Target, a DUF4440 domain-containing protein from Trichococcus ilyis: MILQVYRKYHEYMVEKNTLALSVLLDDAFELVHMTGYAQTKNEWLDQIDAEAMRYYSSAEKDVTVSGRNDTATITGRNLVDARINGYRNTWRLQLEMEFLKRNGIWTIIYATASAY

Starting antibody Fv, with heavy and light chains each numbered sequentially: VH: EVQLQQSGPELVQPGASVKISCKTSGYDFIKYDIHWVKQSHGKSLEWIGGIDPESGKASYKQSFKDKATLTVDKSSSTAYMELNSLTSEDSAVYYCATNNFDYWGQGTLVTVSA VL: DILLTQSPAILSVSPGERVSFSCRASQSVLLILHWFQQRINGSPRLLIEYASVLQSGIPSRFSGSGSGTDFTLTINSVESEDIADYYCQQILDLPPTFGSGTKLEIK

Modelled complex:
Amino acid sequence: MILQVYRKYHEYMVEKNTLALSVLLDDAFELVHMTGYAQTKNEWLDQIDAEAMRYYSSAEKDVTVSGRNDTATITGRNLVDARINGYRNTWRLQLEMEFLKRNGIWTIIYATASAY
Amino acid sequence: EVQLQQSGPELVQPGASVKISCKTSGYDFIKYDIHWVKQSHGKSLEWIGGIDPESGKASYKQSFKDKATLTVDKSSSTAYMELNSLTSEDSAVYYCATNNFDYWGQGTLVTVSA
Amino acid sequence: DILLTQSPAILSVSPGERVSFSCRASQSVLLILHWFQQRINGSPRLLIEYASVLQSGIPSRFSGSGSGTDFTLTINSVESEDIADYYCQQILDLPPTFGSGTKLEIK
Repeated sequence: MILQVYRKYHEYMVEKNTLALSVLLDDAFELVHMTGYAQTKNEWLDQIDAEAMRYYSSAEKDVTVSGRNDTATITGRNLVDARINGYRNTWRLQLEMEFLKRNGIWTIIYATASAY
Repeated sequence: EVQLQQSGPELVQPGASVKISCKTSGYDFIKYDIHWVKQSHGKSLEWIGGIDPESGKASYKQSFKDKATLTVDKSSSTAYMELNSLTSEDSAVYYCATNNFDYWGQGTLVTVSA
Repeated sequence: DILLTQSPAILSVSPGERVSFSCRASQSVLLILHWFQQRINGSPRLLIEYASVLQSGIPSRFSGSGSGTDFTLTINSVESEDIADYYCQQILDLPPTFGSGTKLEIK
């Protein structure tokens, strides 16, 4: 169930549980930030561990699920309380997440963030 | 209800220092940053810096790095800004504000005169 | 630093008129543009965040629009209590910056 994966992504991100977060993410995962900066999986997880990206909470506002067979997309809108490079704000973030199912397991392969 | 209460007006001589307080109430002090903003008479608002009350780590606009020092006292839920080496160009109203700029103090007038 | 230029510097209108305030950014701030009201001798008051999201307790006559570099605050029927200075702000890029301000006067 990809909605559960989406919610665990936010939970682990807030908890700084990068080991559990890594299991949800494909090895080639990239996160494109709302500025257009594309961050690799390891770069993003390292910045969480280093607290260059520190997530305090994520409140779910709207989630749309689509897809079929072995591919899916979630468009999620959350209010994210985060400190990014020293600046803390409540960010209105729309996250467009792409999922792929392999051997019965859903993983996140790509995510794009924008403001809403 | 969230409230930020600033210390009263200051009349100071050039070269002196002043320390402005911003006492907070109505929320958990360490959960939100405190920002400081300058407004010169008849002019726009200018961000000075912000402080994380949990760690005490501050960040500053480059032009204020040698002018302002931000600190907090967790036990009294109070943020402080010290302005040093005052000149007439430092005469302004100074505000503190919470995270996201949704709550503001009433402002502290600093007047620098001979 | 991102420069925010507001125009005009002064708006003078009669009660009940529709007014619009312009804010132009020197580079894209996406939707991360906020509007503040400051009455004489008062503190800034957040009206609108993220270009168009009206804050709780703000009258519905206020609205905001725009994205990227061009933003507009609108009061669809001005009331005497709206006499104030209005500022835009961006927080996408550090340092946070404010616009030059527009003074609203009522005839």

All structures and effects on binding here are computed estimates, untested by experiment.

## Trial 1

Light Y50, in CDR-L2, lies against target R92 and A115 and hydrogen bonds to the R92 backbone. Light P96, in CDR-L3, rests on target Y87. Is light Y50G/P96A beneficial, detrimental or neutral?

Prediction: Detrimental. Neither smaller residue keeps a steady contact. Heavy N99 gains a backbone hydrogen bond to target Y87, but heavy N100 loses a hydrogen bond to target T90, and light I32 leaves target M34. Lost packing probably explains the decline, though neither change can be singled out.

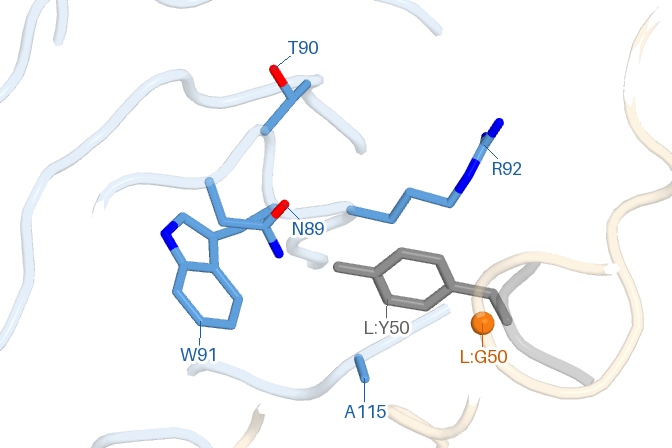
Light Y50G near target N89 to R92 and A115, with the old side chain gray, the new orange and target residues blue. These views use one predicted model apiece and draw its polar contacts as dashes; the description keeps to bonds found in a majority of the models.

## Trial 2

Heavy Y32, in CDR-H1, only grazes target R88. What is the verdict on heavy Y32F?

Prediction: Neutral, so the starting design remains the running best. Phenylalanine makes the same marginal contact, suggesting that the hydroxyl contributes little.

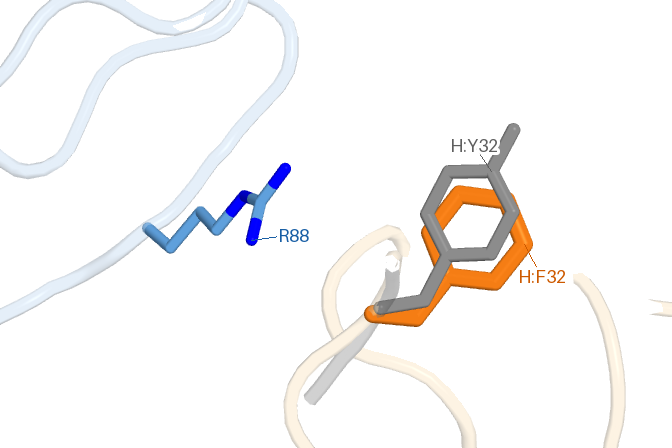
Heavy Y32F beside target R88.

## Trial 3

Light L94, in CDR-L3, sits against target Y87. Does light L94Y improve binding over the running best?

Prediction: No, binding is on a par. Tyrosine also meets target Y87, so either an aliphatic or an aromatic group seems able to cover that ring.

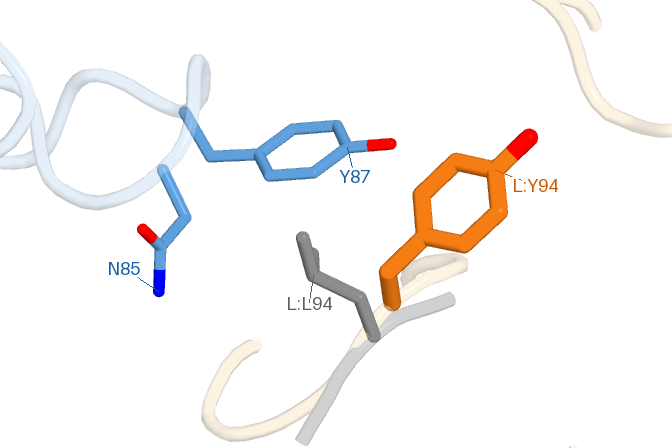
Light L94Y with target N85 and Y87.

## Trial 4

Heavy N99, in CDR-H3, leans on target R88, while light Y50 contacts target R92 and A115. Should you expect heavy N99D with light Y50Q to boost binding?

Prediction: No, expect a steep decline. The complex cannot be modeled with confidence, leaving no new contacts to interpret. The added charge, the missing ring or both could be responsible.

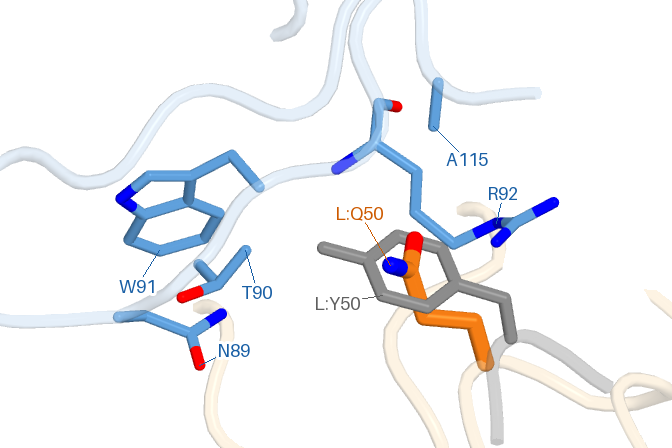
Light Y50Q near target N89 to R92 and A115.

## Trial 5

Heavy D33, in CDR-H1, forms a salt bridge with target R83 and touches target R88. Light Y50 lies on target R92 and A115. Which label fits heavy D33E with light Y50D: beneficial, detrimental or neutral?

Prediction: Strongly detrimental, with no reliable binding arrangement. Acids might seem to suit these arginines, but the longer glutamate could misalign the salt bridge, and aspartate lacks tyrosine's broad face. The two effects cannot be separated.

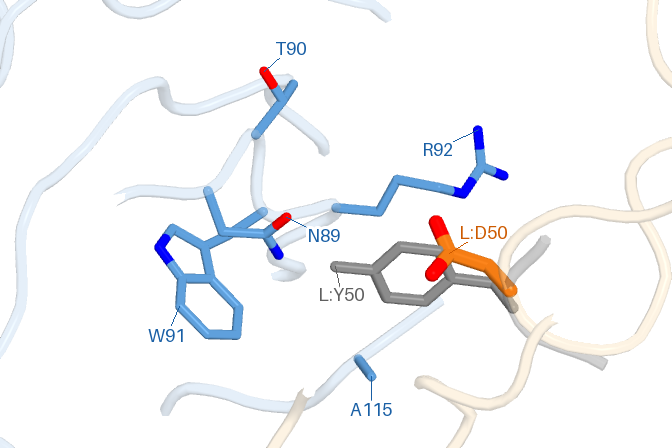
Light Y50D, laid onto the earlier design's pose, near target N89 to R92 and A115.

## Trial 6

Heavy N99 rests against target R88. What is the verdict on heavy N99Q?

Prediction: Neutral, and the change is not kept. The longer amide retains that contact and hydrogen bonds to target D81 and R88, while light I32 picks up target A115. The new bonds may merely repay the cost of shedding water and ordering a flexible side chain.

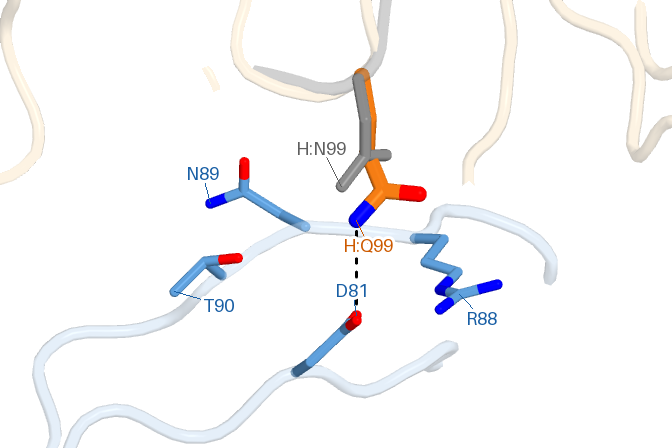
Heavy N99Q among target D81, R88, N89 and T90.

## Trial 7

Light V53, in CDR-L2, just brushes target R92. Does light V53L bind better than the running best?

Prediction: No, binding declines. Leucine settles against target R92, and light I32 gains contact with target A115. These added contacts do not explain the loss.

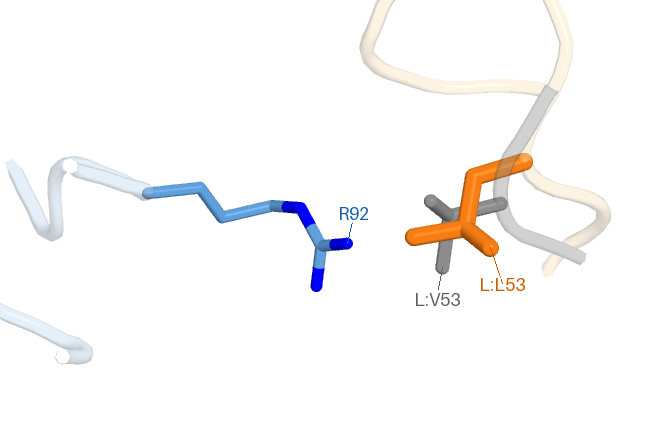
Light V53L beside target R92.

## Trial 8

Heavy D52, in CDR-H2, presses against target R83 and forms a salt bridge with it. Should you expect a boost from heavy D52L?

Prediction: No, expect a large drop. No dependable model of the complex emerges. Leucine resembles aspartate in shape but offers neither charge nor hydrogen bonds, probably leaving the arginine poorly compensated.

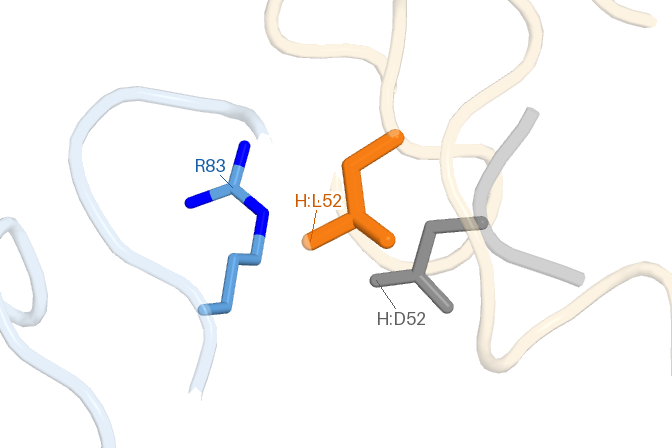
Heavy D52L beside target R83.

## Trial 9

Heavy D52 pairs with the charge of target R83. Would you label heavy D52S beneficial, detrimental or neutral?

Prediction: Detrimental, though less so than leucine. Serine hydrogen bonds to target R83. Elsewhere, heavy D33 gains a salt bridge to target R88, heavy F101 meets target Y87, and light I32 reaches target A115. A neutral polar group apparently replaces only part of what the acid provides.

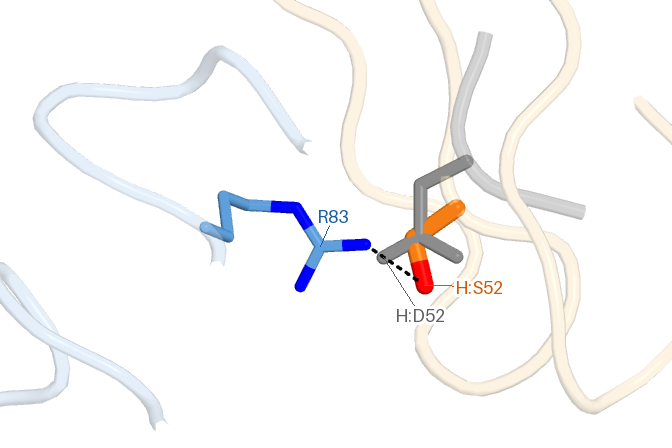
Heavy D52S beside target R83.

## Trial 10

Heavy Y32 skims target R88, and heavy N99 sits more firmly against it. What is the verdict on heavy Y32W/N99S?

Prediction: Detrimental. Tryptophan still only skims target R88, and serine makes faint contact with target Y87, R88 and N89. Serine may be too short, or tryptophan too bulky for its surroundings.

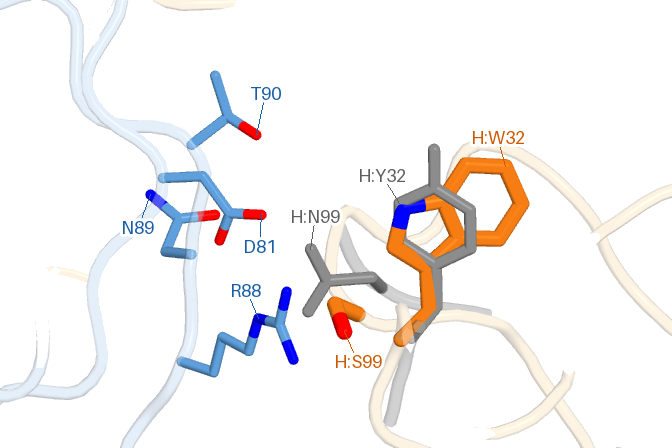
Heavy Y32W/N99S near target D81, R88, N89 and T90.

## Trial 11

Light Y50 covers target R92 and A115 and bonds to the R92 backbone. Does light Y50Q alone improve on the running best?

Prediction: No, binding declines sharply. Glutamine preserves both interactions with target R92 but loses target A115. Heavy N100 drops a hydrogen bond to target T90, while heavy N99 gains one through its backbone to target Y87. The aromatic ring likely provides support that an amide cannot, consistent with the earlier trials that replaced it.

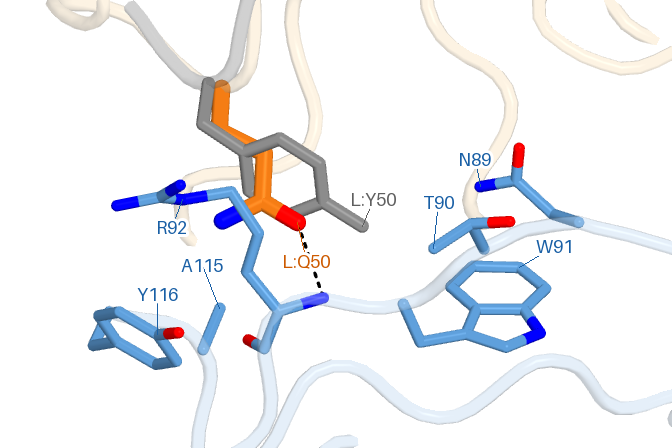
Light Y50Q near target N89 to R92, A115 and Y116.

## Trial 12

Heavy N99 contacts target R88, and its neighbor heavy N100 hydrogen bonds to target T90. Is heavy N99F likely to boost binding?

Prediction: No, expect a severe decline. Phenylalanine finds no stable contact, heavy N100 loses its hydrogen bonds to target T90, and heavy H35 comes off target Y87. A rigid ring seems to disrupt a polar site that accommodates either amide.

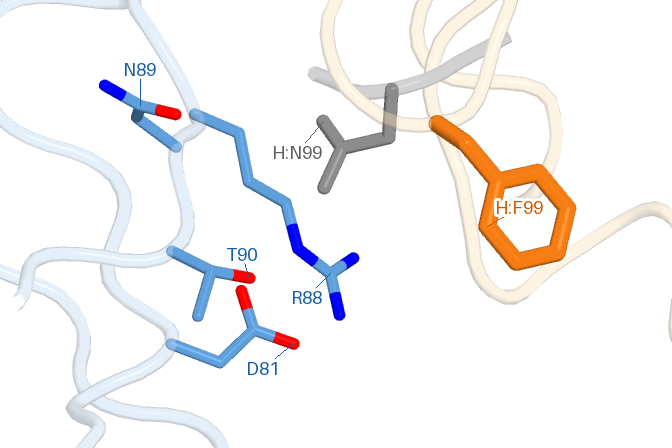
Heavy N99F among target D81, R88, N89 and T90.

## Trial 13

Heavy D28, in CDR-H1, has no lasting target contact. Light I32, in CDR-L1, lies against target M34. Is heavy D28T with light I32V beneficial, detrimental or neutral?

Prediction: Beneficial, and this pair becomes the running best. Threonine also stays clear of the target, while valine only lightly touches target M34 and A115. The contacts do not account for the gain, and either change could be its source.

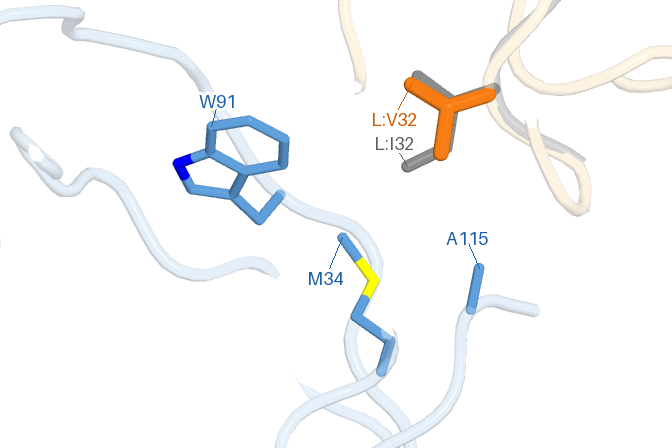
Light I32V near target M34, W91 and A115.

## Trial 14

Light P96 rests on target Y87. What is the verdict on adding light P96L to the running best?

Prediction: Beneficial, so it is carried forward. Leucine keeps that contact, and light I91 trades its packing on target Y87 for hydrogen bonds from its own backbone to target Y87 and N89. Heavy H35 leaves target Y87, and heavy N99 leaves target R88. Replacing rigid proline with a longer hydrophobic residue may let CDR-L3 fit this strand better.

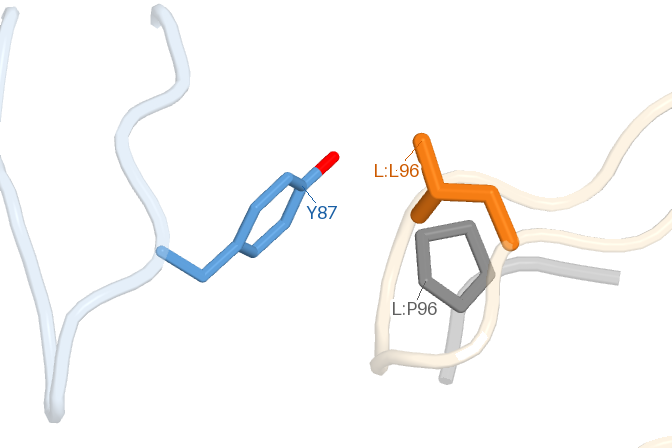
Light P96L beside target Y87.

## Trial 15

Light I91, in CDR-L3, now hydrogen bonds through its backbone to target Y87 and N89. Does light I91G improve binding over the running best?

Prediction: Yes, binding improves, and the change is kept. Glycine retains the bond to target Y87 but not the one to target N89. With isoleucine no longer packing on target Y87, removing it may ease crowding or backbone strain, although the contacts alone do not explain the gain.

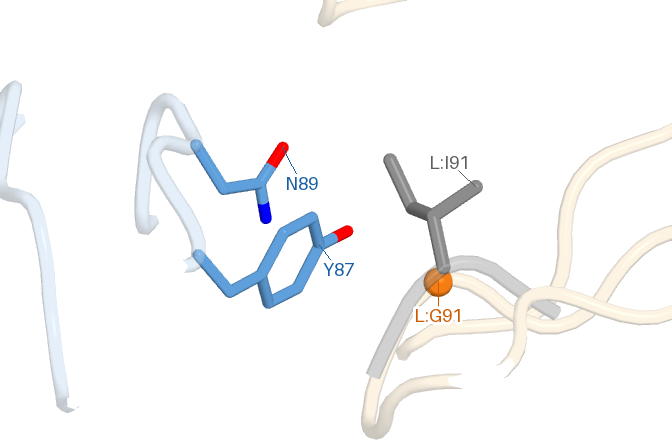
Light I91G with target Y87 and N89.

## What the target favors

The best design carries heavy D28T and light I32V/I91G/P96L. Its interface is modeled confidently, and it is predicted to bind far better than the start.

Final sequence: VH: EVQLQQSGPELVQPGASVKISCKTSGYTFIKYDIHWVKQSHGKSLEWIGGIDPESGKASYKQSFKDKATLTVDKSSSTAYMELNSLTSEDSAVYYCATNNFDYWGQGTLVTVSA VL: DILLTQSPAILSVSPGERVSFSCRASQSVLLVLHWFQQRINGSPRLLIEYASVLQSGIPSRFSGSGSGTDFTLTINSVESEDIADYYCQQGLDLPLTFGSGTKLEIK

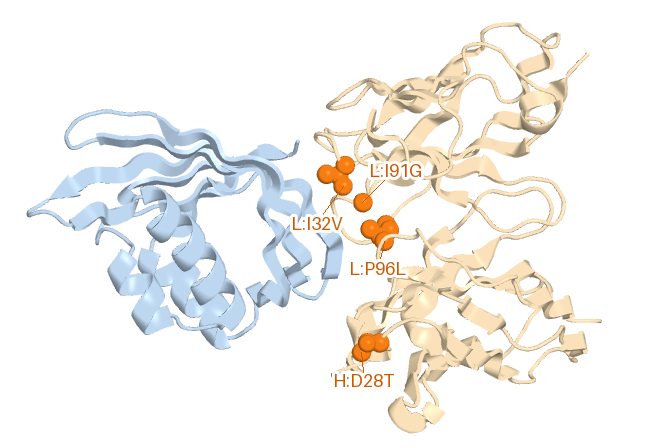
The whole final complex, with the target pale blue, the binder pale orange and side chains that differ from the start as orange spheres.

The predictions favor aspartates at heavy 33 and 52 facing target R83, and tyrosine at light 50 across target R92 and A115. Around target Y87, they favor leucine at light 96, leucine or tyrosine at light 94, and, with light L96 in place, glycine at light 91. Heavy 99 accepts asparagine or glutamine. Heavy T28 and light V32 are favored as a pair.

Other modeled contacts are never varied directly: heavy N100 hydrogen bonds to target T90, the heavy K31 backbone bonds to target R88, light L30 covers target M34, and light L31 covers target A115 and Y116.

The predictions argue against removing the charge at heavy 52, losing the ring at light 50, placing phenylalanine at heavy 99 or enlarging light 53 to leucine. They favor keeping the charged and aromatic anchors and refining the fit around target Y87 over simply adding contacts.